Student: The target is a plasmid pRiA4b ORF-3 family protein.

Target sequence: MEDEKVYMFKAALKHRKKSWFHIEIMGNQTLGDFDYIMREAFNHDIWDHLSEFFSGRAWKSKGYGEIDPDGGGSGSKKLIYQLALSEGDKLEYVYDFGDDIQHVITLESIAEPENEVEYPRIISRNKTR

Starting binder: MREGYSEEVREDIARARSKMSPAQRERFEILLDAAEEAGEPMTIKAVKRIVRRARREVAEAER

This is the structural model for those sequences.
């Protein structure tokens, strides 16, 4: 079942792609959960600013709804498997609508979960040397 | 002039304006005025939601 699979994404700052991470998240987890781990990975403020995931290019493609860490926002409850992504598909993510900090997120693989692992998690990052 | 808003909100509005294109700024001002006329509480989050709408509407117009 796709809701019980692990989705591995590569997430990178759109205008500084050397700043990237591999992130794993379960299909039955939410875009709110994804937002949280994105903020942790990129050292964004986890309690401040709004964010949004887009099915393609930021602002131009369908947005899944804003995400507010304090609750509210229509985007936080959508489930990863419900996005119906295939390997190679790309999303874009904006943190802070004022600063418009854009990220590209590529789905690289879908696999079975590992025993006794908590998701979501950051599993690697760019080692610039 | 948004004289009735808190200093924090006025500063956030000024920051938002400085980061927008001319088209986005024009749309932002229209939406901000409409929210004020409707009597909506102007919080930091309200400002950010107005910024989102302005960016979205300009992007749609540019398609």
């Amino acid at each position: 079942m796709e809701d019980e699979k692990v989705y591995m994404f590569k997430a990178a700052l759109k205008h500084r792609k050397k700043s990237w991470f591999h992130i794993e998240i379960m299909g039955n987890q939410t875009l709110g959960d994804f937002d949280y781990i994105m903020r942790e990975a990129f050292n964004h403020d986890i309690w401040d600013h709004l964010s949004e995931f887009f099915s393609g290019r930021a602002w131009k493609s369908k947005g899944y709804g804003e995400i507010d860490p304090d609750g509210g926002g229509s985007g936080s409850k959508k489930l990863i498997y419900q996005l119906a992504l295939s390997e190679g598909d790309k999303l874009e993510y904006v943190y802070d609508f004022g600063d418009d900090i854009q990220h590209v997120i590529t789905l690289e693989s879908i696999a079975e979960p590992e025993n006794e692992v908590e998701y979501p998690r950051i599993i690697s990052r760019n080692k610039t040397r | 002039m948004r004289e009735g808003y808190s200093e924090e909100v006025r500063e956030d509005i000024a920051r938002a304006r400085s980061k927008m294109s001319p088209a986005q700024r024009e749309r932002f001002e229209i939406l901000l005025d409409a929210a004020e006329e409707a009597g909506e509480p102007m919080t930091i989050k309200a400002v950010k939601r107005i910024v989102r709408r302005a960016r979205r509407e300009v992007a749609e117009a540019e398609r």

Tutor: The structures and binding effects we discuss are all computed, so treat them as plausible estimates rather than measurements.

Student: What does R52N, in the binder's third helix, do?

Tutor: It gives a poorer predicted binder than the starting design, which remains our reference, the best design so far. Neither can be placed reliably on the target, so there are no contacts to explain the difference.

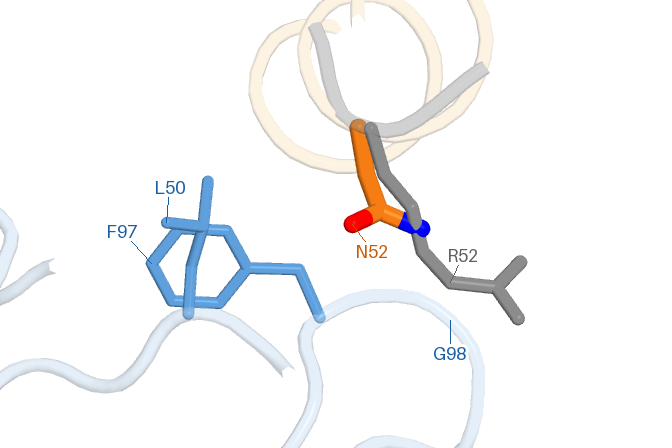
R52N near target L50, F97 and G98, with the old binder laid onto the new pose, the old side chain gray, the new one orange and target residues blue. Each close-up shows one of several predicted models, with close polar atoms joined by dashes; the text counts only contacts that most of the models share.

Student: And A59L, farther along that helix?

Tutor: This variant is also a poorer predicted binder, and alanine stays. Leucine adds hydrophobic bulk, but the pose is uncertain with either residue, leaving the cause open.

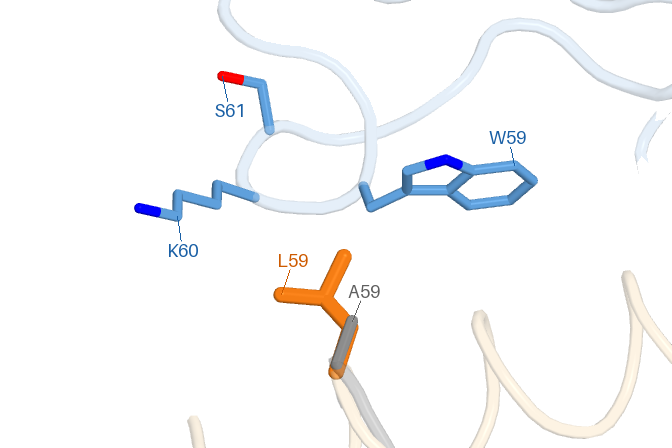
A59L near target W59, K60 and S61, with the old binder laid onto the new pose.

Student: What about R56L, also in helix 3?

Tutor: That makes a far better predicted binder and becomes the reference. The binder now takes a well-defined pose, with L56 resting against target W59. A hydrophobic leucine probably suits that indole ring better than a long, charged arginine does, since it can shield the ring from water without burying a charge.

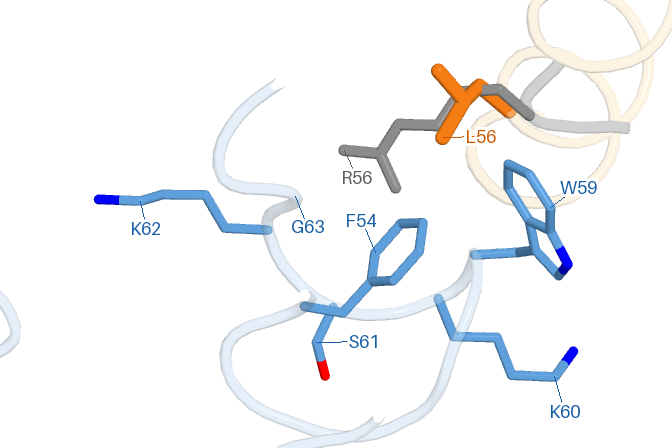
R56L with target F54, W59, K60 and neighboring residues.

Student: Suppose that leucine is shortened, with L56V?

Tutor: The result is a poorer predicted binder, so leucine stays. Valine still touches target W59, but it may cover the ring less well, and its beta-branched shape is less favorable in a helix.

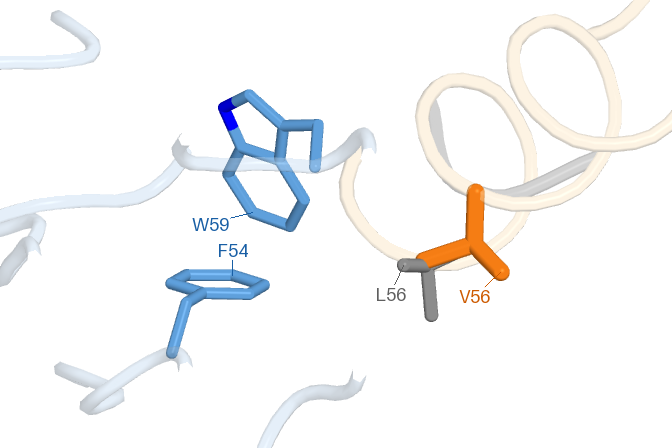
L56V beside target F54 and W59.

Student: How does A59S fare?

Tutor: Predicted binding is about the same, and the reference keeps alanine. Binder A59 only grazes target W59 and K60, whereas serine forms a hydrogen bond to the backbone of target W59. That bond may just repay the cost of taking the hydroxyl out of water.

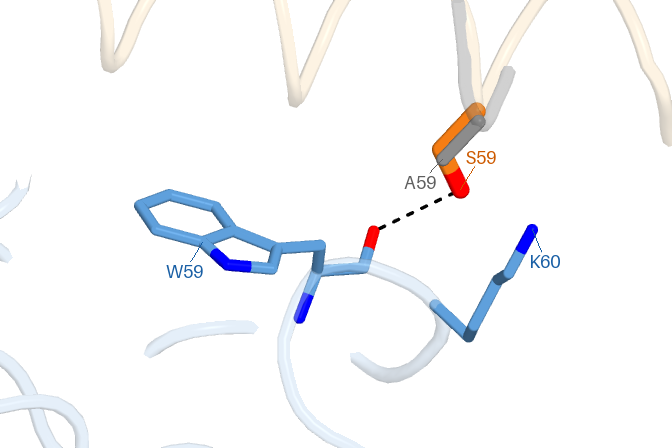
A59S beside target W59 and K60.

Student: What happens with R52M?

Tutor: It is a far poorer predicted binder and is set aside. In the reference, binder R52 forms a salt bridge with target E52 and lies against target W59 and F97. With methionine, the pose becomes unreliable. Methionine offers a long nonpolar chain but no charge, which suggests that packing alone is insufficient here. Arginine can do both jobs, lying along aromatic rings while its charged tip pairs with a carboxylate.

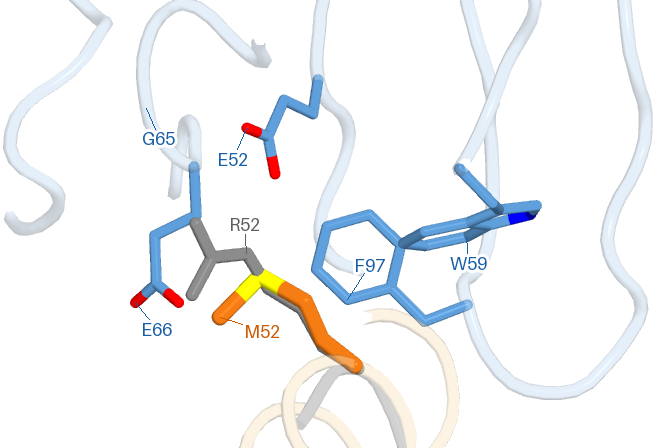
R52M among target residues including E52, W59, E66 and F97.

Student: Back at binder position 59, what does A59P do?

Tutor: Proline makes a far poorer predicted binder, so alanine remains. The light contact with target W59 and K60 disappears, and farther away binder R49 stops resting against target L50. Proline lacks the amide hydrogen needed for a helical hydrogen bond, so it may distort helix 3 and disturb contacts well beyond its own position.

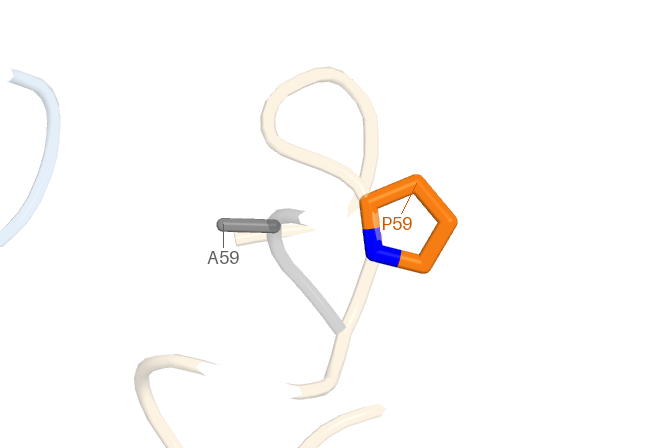
A59P, with the old binder laid onto the new pose and no target residue near enough to be drawn.

Student: And an aromatic ring at binder position 52, with R52F?

Tutor: We get a far poorer predicted binder, with no dependable pose, and R52 stays. Phenylalanine might seem a match for target W59 and F97, but it cannot replace the salt bridge to target E52. A flexible nonpolar side chain and an aromatic one both fall well short of this reference, which points to the arginine's charge as the likely missing ingredient.

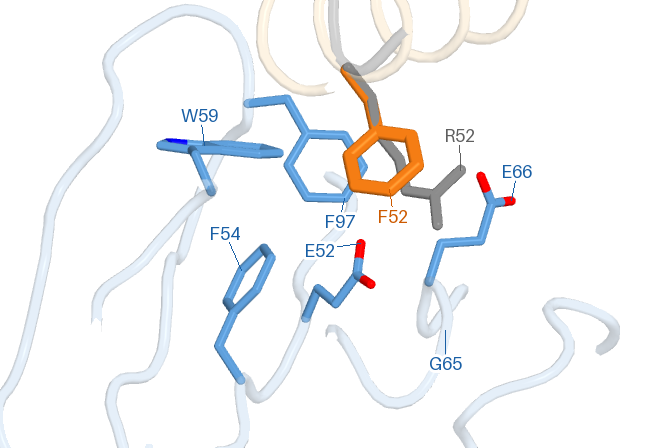
R52F, with the variant laid onto the earlier design's pose, near target E52, F54, W59, E66 and F97.

Student: What about R63M, at the binder's C-terminus?

Tutor: It is neither a better nor a poorer predicted binder, so the reference is unchanged. R63 sits in the loop after helix 3 and donates a hydrogen bond to the backbone of target K60, which methionine merely brushes. Binder K45 also loses its close packing with target D68. The terminal hydrogen bond seems to be worth little, perhaps because a chain end is mobile and exposed to water.

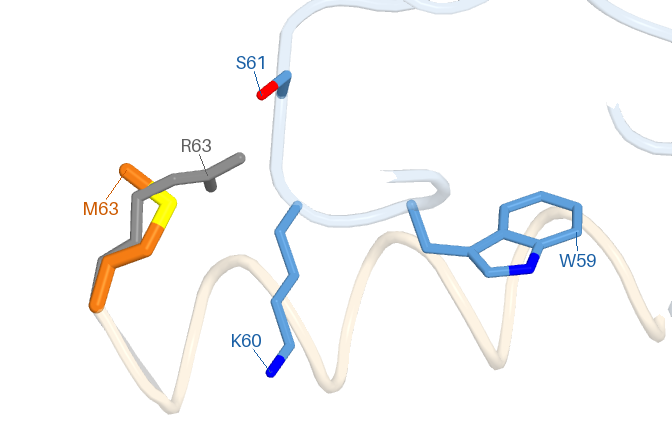
R63M near target W59, K60 and S61.

Student: How about K45S, near the start of helix 3?

Tutor: That substitution yields a far poorer predicted binder, and lysine is retained. Binder K45 lies against target D68 and forms salt bridges with both D68 and D70 in that target loop. With serine, the binder can no longer be placed with confidence. Serine is short and neutral, so the likely loss is a charge pairing that anchors this end of the helix.

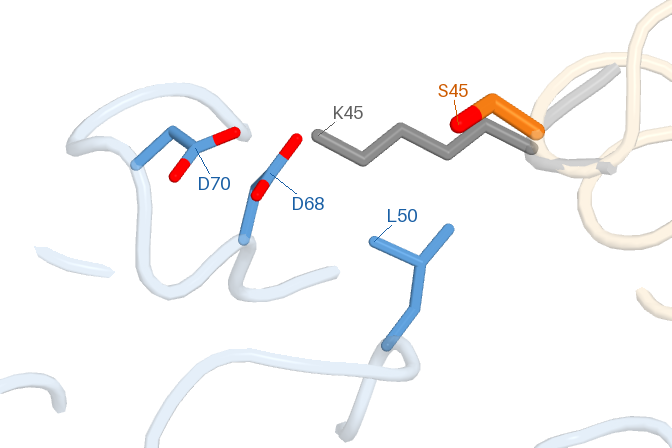
K45S with target L50, D68 and D70.

Student: What does E36V do, over in helix 2?

Tutor: It gives a better predicted binder, and the reference now carries E36V along with R56L. Neither glutamate nor valine makes a lasting contact with the target here, and elsewhere binder K48 loses a hydrogen bond to target H49, so the contacts do not explain the gain. Removing a negative charge might help against such an acidic site, but that is only a guess.

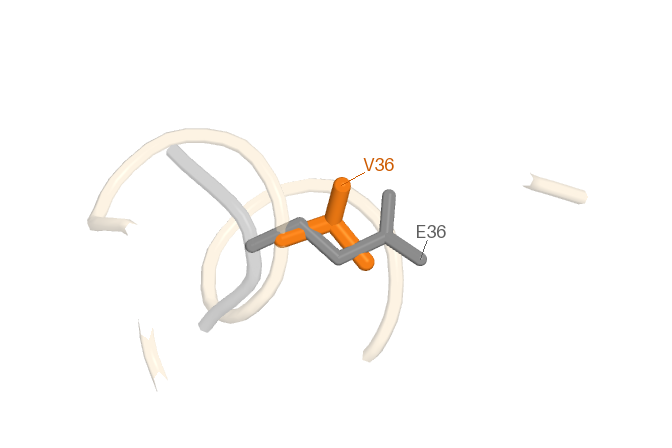
E36V, with no target residue close enough to be shown.

Student: What if binder position 56 takes a ring, with L56F?

Tutor: The variant is a far poorer predicted binder, so we keep leucine. L56 sits against target W59, whereas phenylalanine leaves the whole pose uncertain. Its larger, rigid ring may not fit the space beside the tryptophan. Taken with valine and arginine, this suggests that the position needs a particular size and shape as well as hydrophobicity.

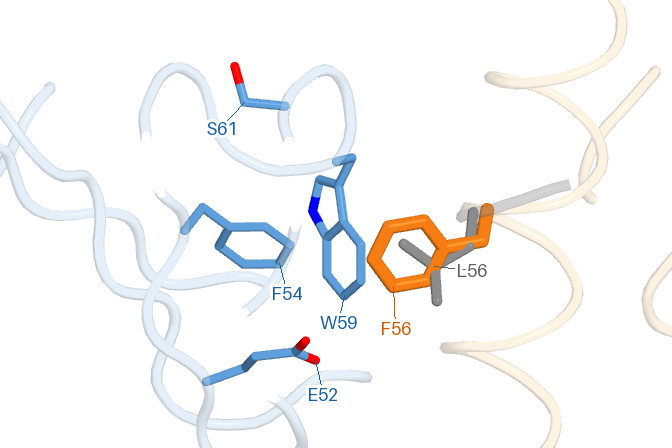
L56F near target E52, F54, W59 and S61.

Student: And R49H, in helix 3?

Tutor: Histidine makes a far poorer predicted binder and is not carried forward. Binder R49 lies against target L50 and E66 and forms salt bridges with target E66 and D68. Histidine keeps the packing but neither salt bridge, and the neighboring binder K48 comes away from target F97 and G98. Being shorter and mostly uncharged at neutral pH, histidine probably cannot hold the helix to this acidic loop as arginine does.

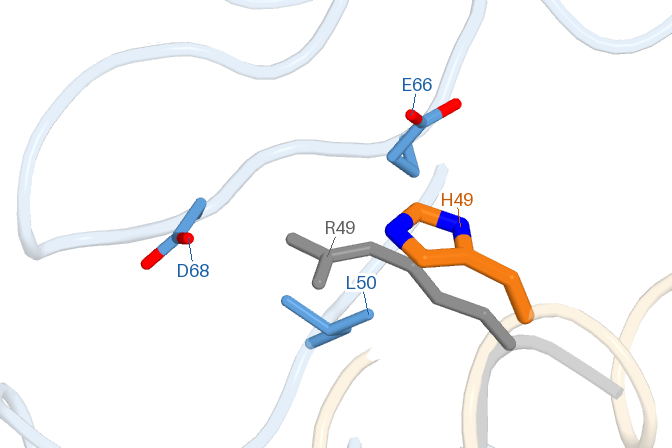
R49H beside target L50, E66 and D68.

Student: What about that neighbor, with K48Q?

Tutor: This is a far better predicted binder, and K48Q joins R56L and E36V in the reference. The lysine forms a salt bridge with target D96 and touches target F97 and G98. Glutamine nestles among target H49, L50, D96 and F97, hydrogen bonding to D96 and to the backbones of L50 and F97. Its amide can both donate and accept hydrogen bonds, whereas lysine's amino group only donates, and that probably lets it link the two target loops.

Other contacts shift too. Binder I44 now meets target D48, and binder D12 gains a hydrogen bond to target H49, although it also approaches the like charge of target D96. Binder R15 loses its salt bridge to target D99. Even on an acidic surface, a well-fitted neutral group can apparently outweigh a positive charge.

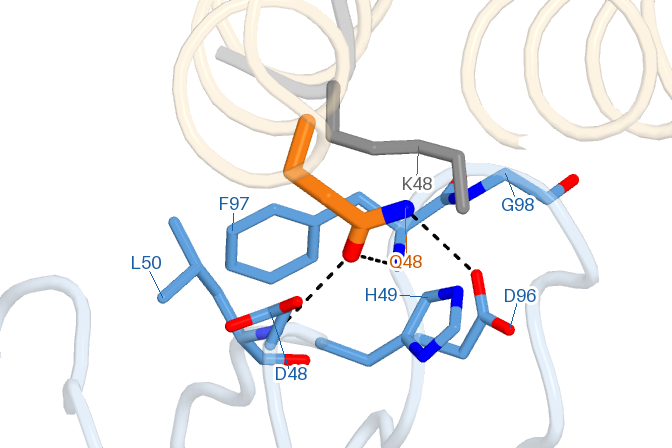
K48Q among target D48, H49, L50, D96, F97 and G98.

Student: How does V51T fare, one turn along the helix?

Tutor: It is a comparable predicted binder, and valine stays. Both side chains rest on target F97, and threonine's similar branched shape may be why it is tolerated. Binder R15 regains its salt bridge with target D99, and binder K19 forms a hydrogen bond to that aspartate's backbone, but these additions bring no clear overall gain.

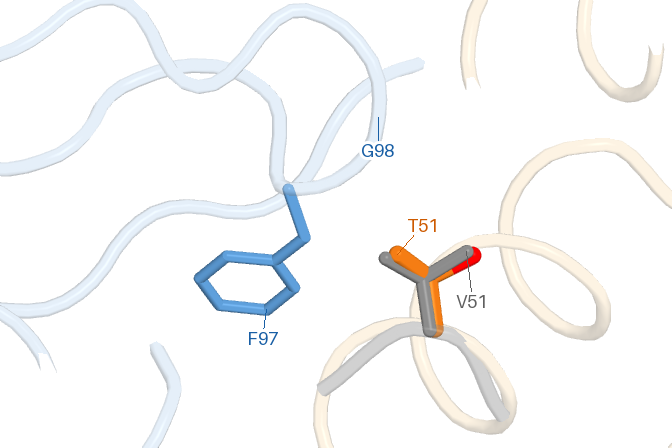
V51T beside target F97 and G98.

Student: What happens with R55L, another turn along?

Tutor: A poorer predicted binder results, so the reference keeps arginine. Binder R55 lies against target W59 and D100, forms a salt bridge with D100, and donates hydrogen bonds to the backbones of target F97 and G98. Leucine retains only the W59 contact. Elsewhere, binder R15 pairs with target D99, while binder E8 comes near the like charge of target D48. The lost polar network is the likely cost, and it would explain why the exchange that helps at binder position 56 hurts next door.

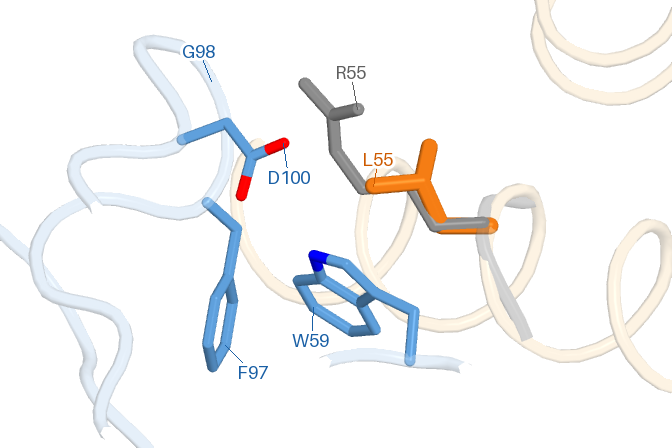
R55L with target W59, F97, G98 and D100.

Student: And R63N, back at the chain end?

Tutor: Predicted binding is essentially unchanged, and R63 remains. Asparagine gives up the hydrogen bond to the backbone of target K60 and finds no stable contact in its place. As with methionine, this suggests that the last residue contributes little.

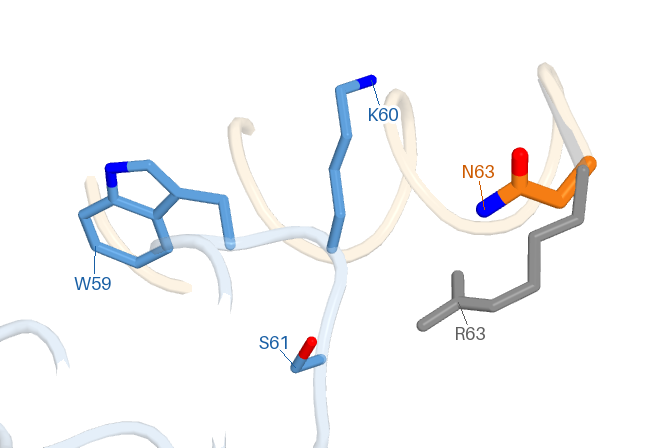
R63N near target W59, K60 and S61.

Student: What does F28L do, in helix 2?

Tutor: It makes about as good a predicted binder as the reference, which keeps phenylalanine. Neither residue has a persistent contact with the target. Binder E8 moves close to target D48, another negative charge, with no evident net effect.

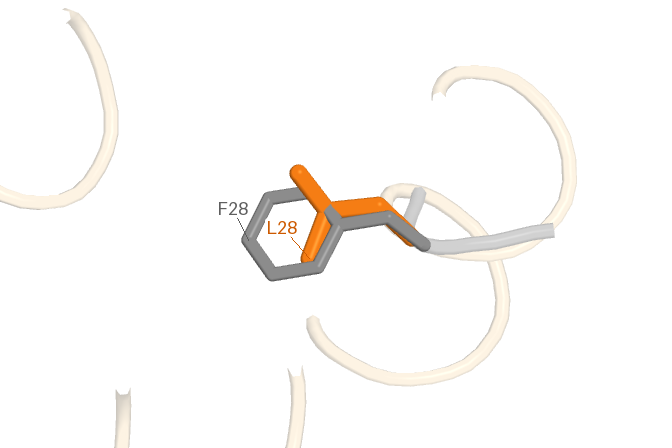
F28L, with no target residue near enough to appear.

Student: Which design comes out best overall?

Tutor: The one carrying E36V, K48Q and R56L. It is a far better predicted binder than the starting design, and its interface is modelled with confidence.

Final binder: MREGYSEEVREDIARARSKMSPAQRERFEILLDAAVEAGEPMTIKAVQRIVRRARLEVAEAER

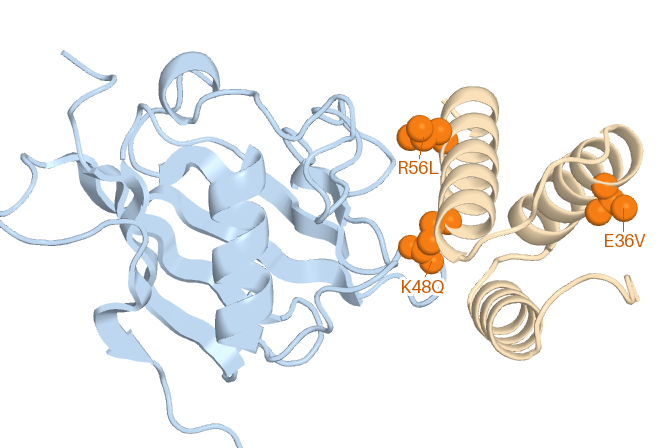
The whole final complex, with the target pale blue, the binder pale orange and the side chains from E36V, K48Q and R56L as orange spheres.

Student: So what does this target want from a binder?

Tutor: The predictions favor a helix that brings positive side chains to the target's acidic residues while covering target W59 and F97. Binder K45 pairs with target D68 and D70, binder R49 with target E66 and D68, binder R52 with target E52, and binder R55 with target D100. Among those charges, they favor glutamine at binder position 48, to hydrogen bond with the target's loop backbones, and leucine at 56, to fit against target W59. At binder position 51, either valine or threonine serves against target F97. Binder I44 and the helix 1 residues D12, A16 and K19 add contacts, though no variant tests them.

The predictions disfavor trading those four positive residues for neutral ones, putting valine, phenylalanine or arginine at binder position 56, and placing proline in the helix at 59. Binder positions 28 and 63 tolerate the substitutions tried, and valine is favored over glutamate at 36 for reasons the contacts leave open.